Minibinder edits against a TetR family regulator

The target is a TetR family transcriptional regulator from Actinomycetes, or possibly one domain of it.

Target sequence: MEIGRRERNKQEKLARIRRAAGELFAERGHEAVTTQEIADRADVGAGTLFRYASTKAELLLMVYNDRFRAALAEGKRAATGSTPRDRVLALLAPIVRSNHEQLANGRVYQRELMFGDATERYRAEGLALVADLQNAIAAAIDRPGESEERARVVFAIFHLAVATAALDDLPVDETLDDIAAQLAVVTS

Starting binder: MDREEYLAEQIEFIFFQISKFSNISPEVIDKFLEAILNQLKNQGYISDKLEKALKDFFDELRRRR

In silico complex, binder last:
């Protein structure tokens, strides 16, 4: 039996699981979805699902890492303006918009990144994406000697704006306007 | 969930992330405090207790630099 066949079959199951979890979380929110429902939708046994993700939180991390990665890639392509503030805002906007499509799930995702099990694979992948975002912010600031420390402040502004949006279900445009105003303090 | 408790949790996380980096200048720390306080005040989330806790956190961060 060829090793390539085993790996292809594993990747096909993982893809079905990702799609099923993503669809169900989007349709019903993280709280209302069970791991058994995800297994059924993915056409895998519950034991098989457990081999890929041991908890519903890990499935959420798996799916929302994909959303974050895509939004970050879009933001990196958009971050081409002439000022640091414009570049940073363009970088962040797709990520904010993606999070606002599913604010309640985004709140759970943020909390799992903050406080989840440090040994979980998908949490580690999510934290690597956060580091990638901070590096992208530093590049968009482009202020030699200060870019990294200012990027951490920008990340804090972004994090808090998204957290308050989730708290009060704030419109995405209000969230972006708040970020833009606070960026002026830090990127000047 | 208690609104003030939720925000305190988010701010503690932010403080923890920033405190890992010993190279942040006092000027950047001051701008960061200003930005956070302005954002929370504009959205009506700040209380005297939370504002004091924030200033105490940032005073501690300055002393480490």
């Amino acid at each position: 039996m060829e090793i390539g066949r085993r790996e292809r079959n594993k990747q096909e199951k993982l893809a079905r699981i990702r799609r099923a979890a993503g669809e169900l979380f989007a349709e019903r929110g993280h709280e209302a979805v069970t791991t058994q429902e995800i297994a059924d939708r993915a056409d895998v046994g519950a034991g098989t699902l457990f081999r890929y993700a041991s908890t519903k939180a890990e499935l959420l991390l798996m799916v929302y890492n994909d959303r974050f990665r895509a939004a970050l890639a879009e933001g990196k392509r958009a971050a081409t303006g002439s000022t640091p503030r414009d570049r940073v805002l363009a970088l962040l906007a797709p990520i904010v918009r993606s999070n606002h499509e599913q604010l309640a799930n985004g709140r759970v995702y943020q909390r799992e990144l903050m406080f989840g099990d440090a040994t979980e694979r998908y949490r580690a992948e999510g934290l690597a994406l956060v580091a990638d975002l901070q590096n992208a912010i530093a590049a968009a600031i482009d202020r030699p000697g200060e870019s990294e420390e200012r990027a951490r402040v920008v990340f804090a502004i972004f994090h808090l704006a998204v957290a308050t949006a989730a708290l009060d279900d704030l419109p995405v445009d209000e969230t972006l306007d708040d970020i833009a105003a606070q960026l002026a303090v830090v990127t000047s | 969930m208690d609104r003030e408790e939720y925000l305190a949790e988010q701010i503690e996380f932010i403080f923890f992330q920033i405190s890992k980096f010993s190279n942040i200048s006092p000027e950047v720390i001051d701008k960061f405090l200003e930005a956070i306080l302005n954002q929370l005040k504009n959205q009506g989330y700040i209380s005297d207790k939370l504002e004091k806790a924030l200033k105490d956190f940032f005073d501690e961060l300055r002393r480490r630099r």

Every structure described here, and every gain, loss or lack of change in binding, is computed rather than measured.

1. Q: What's the likely effect of the binder edits R3K and Q43R? A: Likely a gain in binding over the start. On helix 2, R43 trades hydrogen bonds to the target's T164 and D178 for salt bridges to E174 and D178 and contact with L170, so a positive charge seems to suit this acidic patch. On helix 1, K3 keeps arginine's contacts with target L167 and D168. This mutant becomes the baseline, the design on which further edits are made and judged.

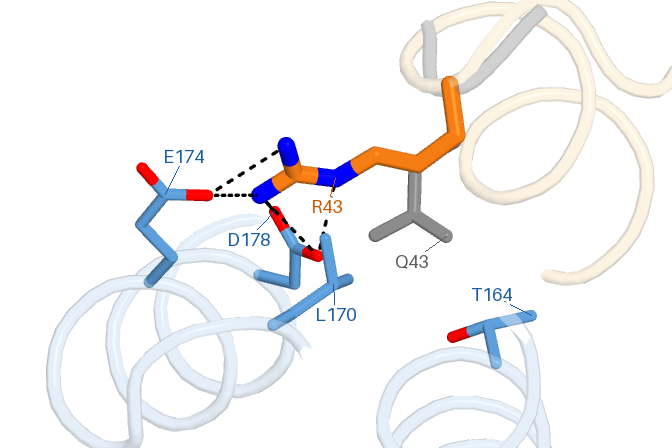
Q43R beside target T164, L170, E174 and D178, with the old side chain gray, the new one orange and the target's residues blue. Only one of the repeated predictions is pictured each time, with dashes for its possible hydrogen bonds; the description keeps to bonds found in a majority of the models.

2. Q: Are K3D, Y6I and F13L together affinity-enhancing, affinity-reducing or affinity-neutral? A: Predicted to be strongly affinity-reducing. The mutant cannot be placed reliably on the target, so only the old contacts offer clues. K3D puts an acid where lysine pairs with the target's D168, while the other edits remove rings that rest on target R107, A163, L167, M114 and H159. The baseline stays.

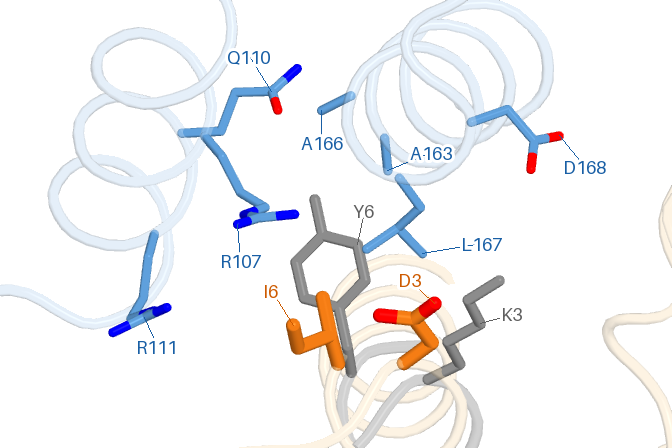
Y6I and K3D, with target residues including R107, A163, L167 and D168.

3. Q: Do Q10M and F13V leave the target bound more firmly than the baseline does? A: No, less firmly, as modelled. M10 still touches the target's A163 but loses glutamine's hydrogen bond to H159. V13 also lets go of that histidine, lying against target M114 and F115. Losing both links to H159 may explain the decline, and neither edit is kept.

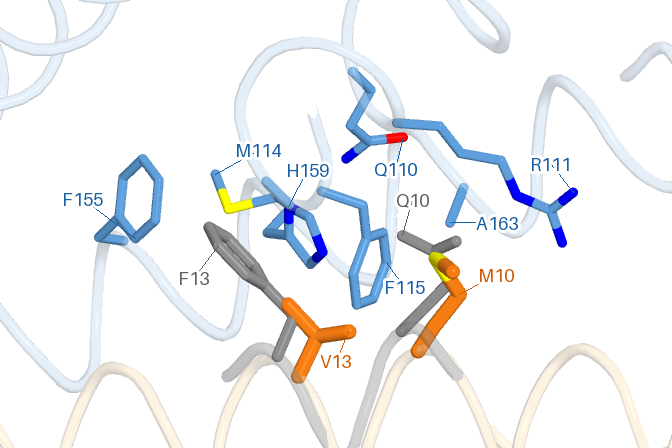
Q10M and F13V near target M114, F115, H159 and A163.

4. Q: Tighter or looser binding after Q39I? A: Tighter, by prediction. The baseline's glutamine rests on the target's Q182, whereas isoleucine reaches L160 as well, probably giving that leucine a better-matched nonpolar neighbour. Elsewhere, binder N38 gains a hydrogen bond to target Q182, and binder Y6 loses one to the backbone of target A163. Q39I joins the baseline.

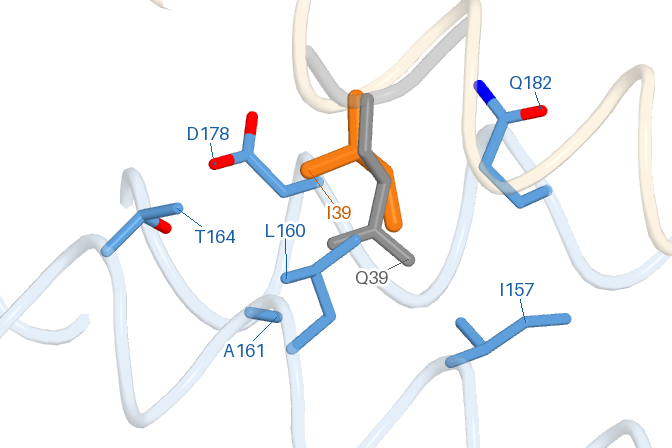
Q39I among target I157, L160, A161 and Q182.

5. Q: What's the likely effect of Y6F, F32L and I36L? A: Likely a large gain in binding. F6, lacking tyrosine's hydroxyl, keeps the target's R107, A163 and L167 and adds L103. L32 covers target V153 and A156 as phenylalanine does, and L36 extends from target L160 to A156. A closer hydrophobic fit is plausible, though no one edit can take the credit. All three carry forward.

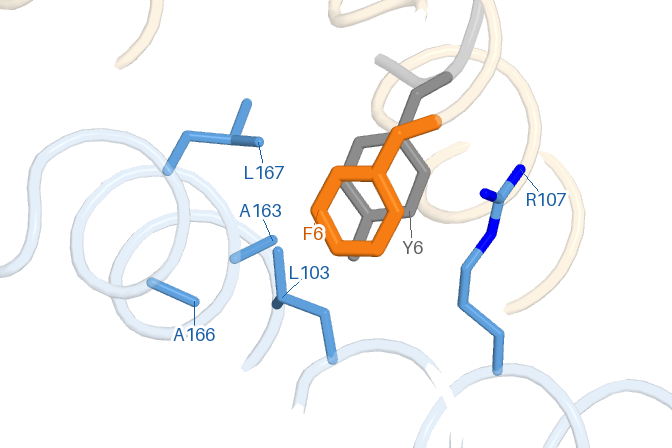
Y6F with target L103, R107, A163 and L167.

6. Q: Is the pair I18L and V28I affinity-enhancing, affinity-reducing or affinity-neutral? A: Computed to be affinity-enhancing. Where I18 only grazes the target's R152, L18 settles against it. I28 keeps valine's contact with target E149, and binder I39 picks up target A161. The new side chains may fit better along the carbon stems of the two charged residues. Both enter the baseline.

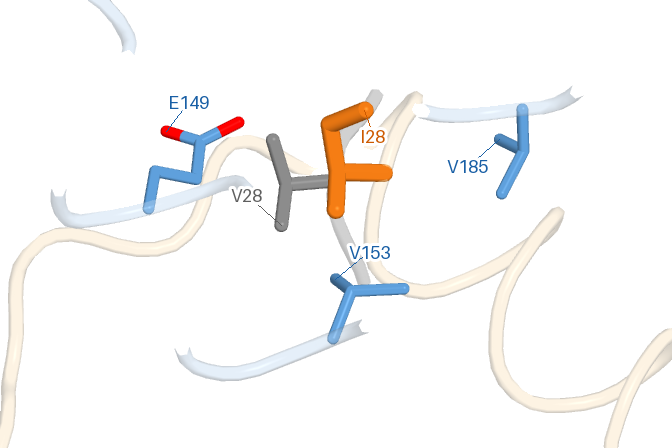
V28I alongside target E149, V153 and V185.

7. Q: Is the target held more firmly with I14L, F21Y and K31V? A: No, the expected hold is less firm. L14 adds the target's F155 to A156 and H159, while Y21 and V31 keep their respective target partners, R152 and V185. However, binder M1 loses target L103, and binder L32 loses target A156. The extra contact may come at the cost of fit elsewhere, and the edits are dropped.

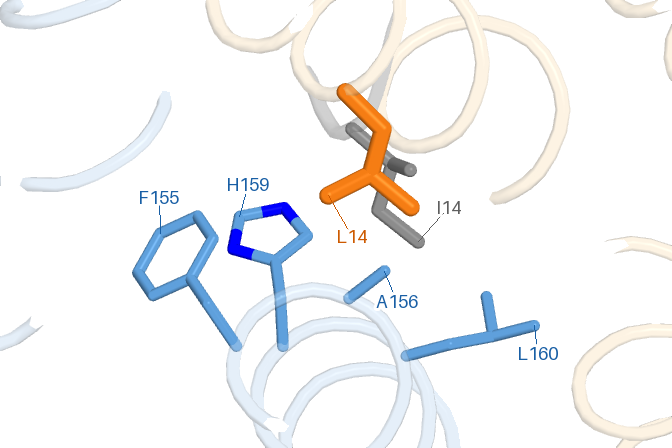
I14L next to target F155, A156, H159 and L160.

8. Q: Tighter or looser binding after E9L, I28A and A35D? A: Much looser, in the prediction. No trustworthy bound arrangement emerges. Leucine cannot make E9's salt bridges to the target's R107 and R111, alanine offers less surface to target E149, and aspartate brings charge to a site facing the target's hydrophobic I157. Any of these could contribute. The baseline stands.

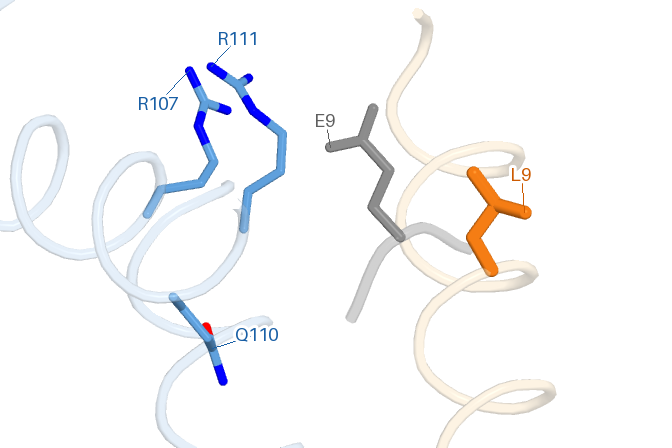
E9L with target R107, Q110 and R111.

9. Q: What's the likely effect of F21L and N38L? A: Likely a loss in binding. In the binder's loop, L21 keeps target R152 and adds E149, while L38 makes fuller contact with target Q182. Yet binder E9 loses its salt bridge to target R107, and binder Q10 its hydrogen bond to target Q110. These polar losses may outweigh the added packing, and the mutant is set aside.

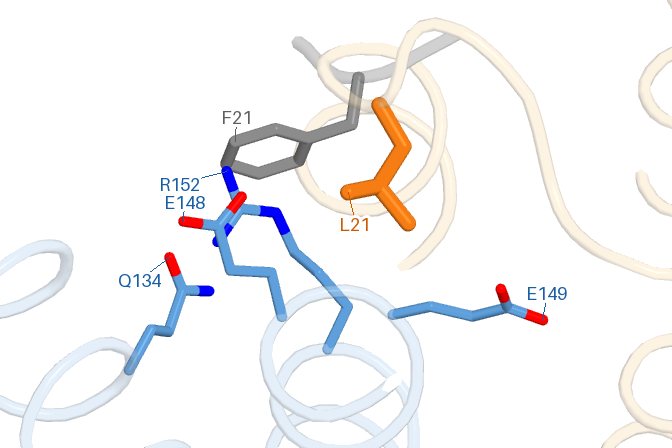
F21L near target Q134, E148, E149 and R152.

10. Q: Do E12S and I24K count as affinity-enhancing, affinity-reducing or affinity-neutral? A: Affinity-reducing, as computed. Both positions only brush the target before and after, so their own contacts explain little. The effect may be indirect, since binder F16 loses target L113 and L127, and binder M1 loses target L103. Neither edit is retained.

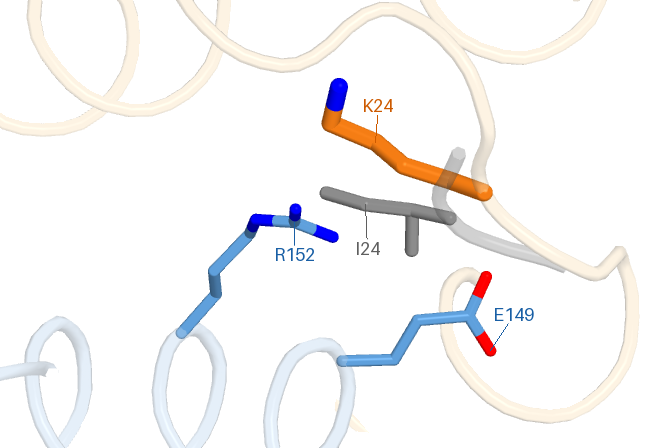
I24K beside target E149 and R152.

11. Q: Do E9H, K20E and S25G leave the target bound more firmly? A: No, less firmly, by prediction. H9 lies against the target's F115 instead of forming salt bridges with R107 and R111. G25 keeps the backbone hydrogen bond to target E149 but lacks serine's side-chain bond, and E20 has no lasting partner. The missing polar links are a plausible cause. The baseline is unchanged.

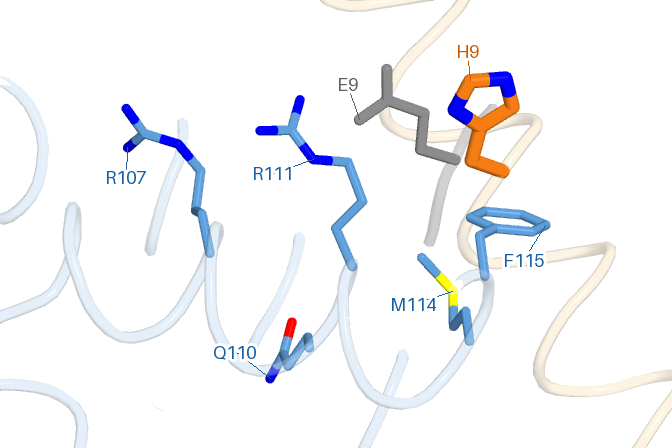
E9H with target R107, R111 and F115 among its neighbours.

12. Q: Tighter or looser binding after L18F and F21Y? A: Looser, as modelled. Both residues still meet the target's R152, and F18 also reaches V153. Farther away, binder M1, L7 and E9 lose their links to target L103, A163 and R107, respectively. Added bulk at one end of helix 1 may unsettle the other. Both edits are discarded.

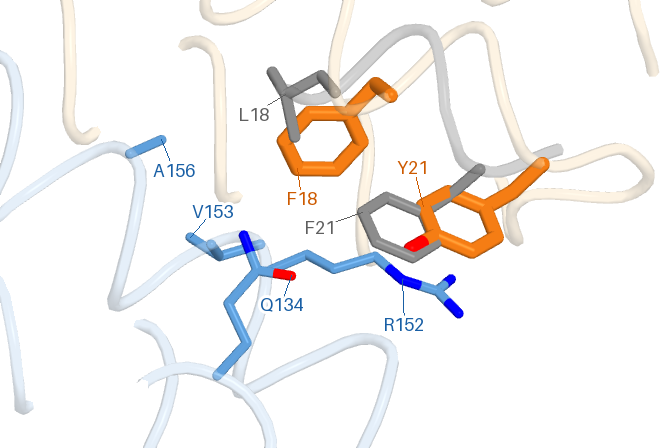
L18F and F21Y near target Q134, R152, V153 and A156.

13. Q: What's the likely effect of I14V? A: Likely no real change in binding. Valine is one carbon smaller but still touches the target's A156 and H159, suggesting that the extra carbon adds little. The baseline keeps I14.

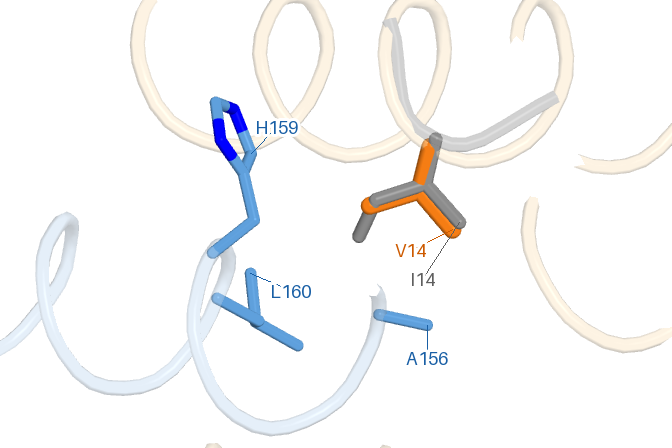
I14V beside target A156, H159 and L160.

14. Q: Are E9N and F21H affinity-enhancing, affinity-reducing or affinity-neutral? A: Expected to be affinity-reducing. The shorter, uncharged N9 gives up the salt bridges to the target's R107 and R111 and merely skims M114. H21 stays on target R152. Lost charge pairing is a likely contributor, although this mutant does not isolate it. The baseline remains.

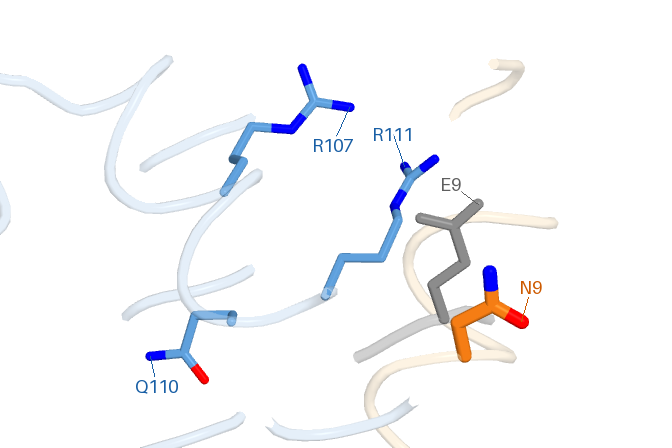
E9N with target R107, Q110 and R111.

15. Q: Is the target bound more firmly after F16Y, I24V and L32R? A: No, far less firmly, in the prediction. The mutant's position on the target is too uncertain to read new contacts. L32R puts a long, charged side chain where leucine covers the target's nonpolar V153 and A156, which is probably costly. F16Y may also disturb packing with target L113, M114 and L127, while binder I24 is peripheral. None carries forward.

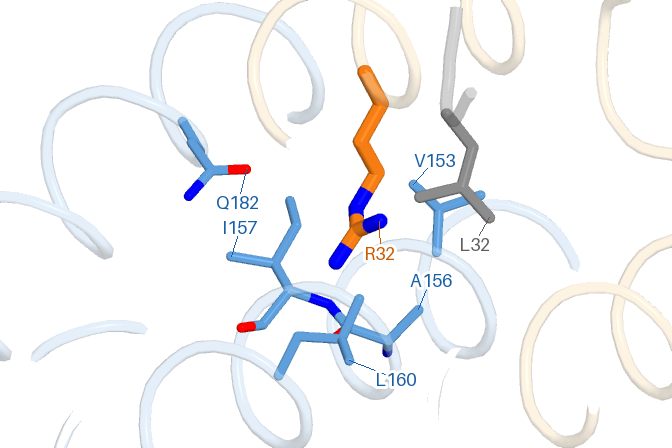
L32R among target V153, A156, I157 and L160.

16. Q: Tighter or looser binding after K20E, L36F and R43H? A: Looser, as computed. H43 replaces the salt bridge to the target's D178 with a hydrogen bond and loses T164. F36 brings more bulk to the same target pair, A156 and L160, and E20 loses lysine's faint touch on target L127. Weaker charge pairing or crowding could be responsible. The baseline holds.

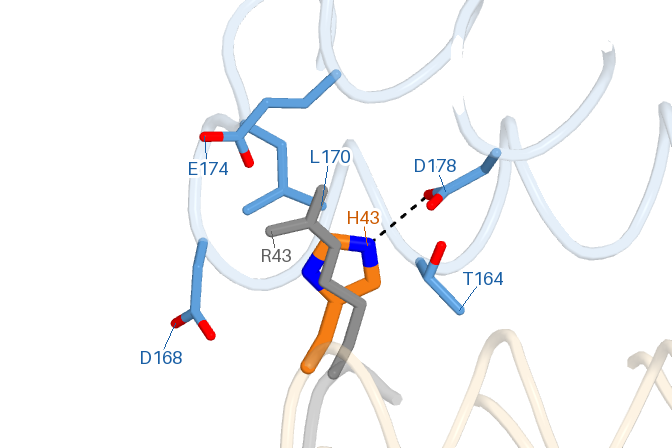
R43H near target T164, L170, E174 and D178.

17. Q: What's the likely effect of F13L and F16W? A: Likely a loss in binding. L13 retains the target's M114 and H159 but no longer reaches Q110, L113 or F155. W16 finds no stable contact, whereas F16 rests on target L113, M114 and L127. Leucine may be too small for one site and tryptophan too large for the other. Both phenylalanines stay.

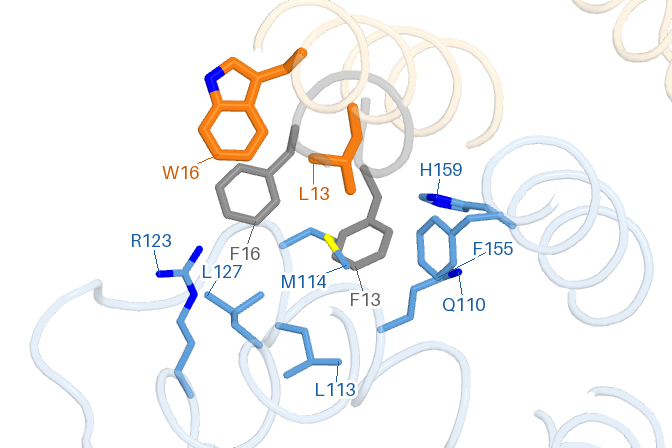
F13L and F16W with target L113, M114, L127, F155 and H159.

18. Q: Is K41R affinity-enhancing, affinity-reducing or affinity-neutral? A: Predicted to be affinity-neutral. Neither side chain engages the target consistently, and the charge is the same, so the interface has little reason to change. The baseline keeps K41.

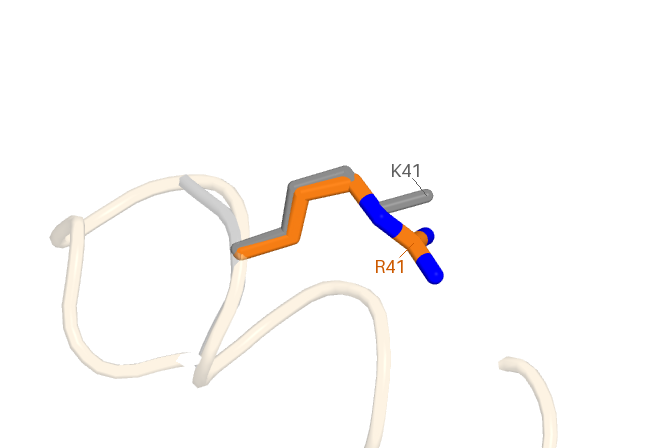
K41R, with no target residue near enough to be drawn.

The best design overall is mutant 6, which carries R3K, Y6F, I18L, V28I, F32L, I36L, Q39I and Q43R. It is predicted to bind far better than the start, and its interface is modelled with confidence.

Final binder: MDKEEFLAEQIEFIFFQLSKFSNISPEIIDKLLEALLNILKNRGYISDKLEKALKDFFDELRRRR

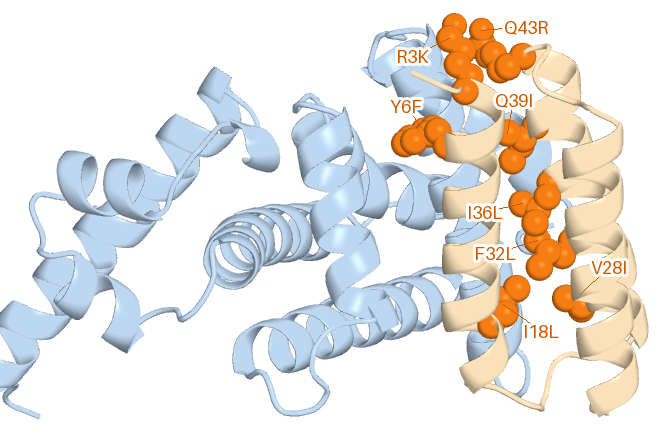
The whole final complex, with the target pale blue, the binder pale orange and the side chains that differ from the start as orange spheres.

On the binder's helix 1, the predictions favor phenylalanines at 6, 13 and 16, isoleucine or valine at 14, and leucine at 18, followed by F21 in the loop. On helix 2, they favor the aliphatic strip L32, A35, L36, I39 and L40 against the target's V153, A156, I157 and L160. Around this core they favor matched polar partners: binder E9 for target R107 and R111, binder Q10 for target Q110 and H159, binder S25 for target E149, and binder R43 for target D178.

They argue against putting charge into the nonpolar strip, shrinking the rings at 6 and 13, enlarging positions 16, 18 or 36, and trading polar partners for extra packing. Most of these preferences are inferred from grouped edits, and only Q39I shows a predicted gain on its own.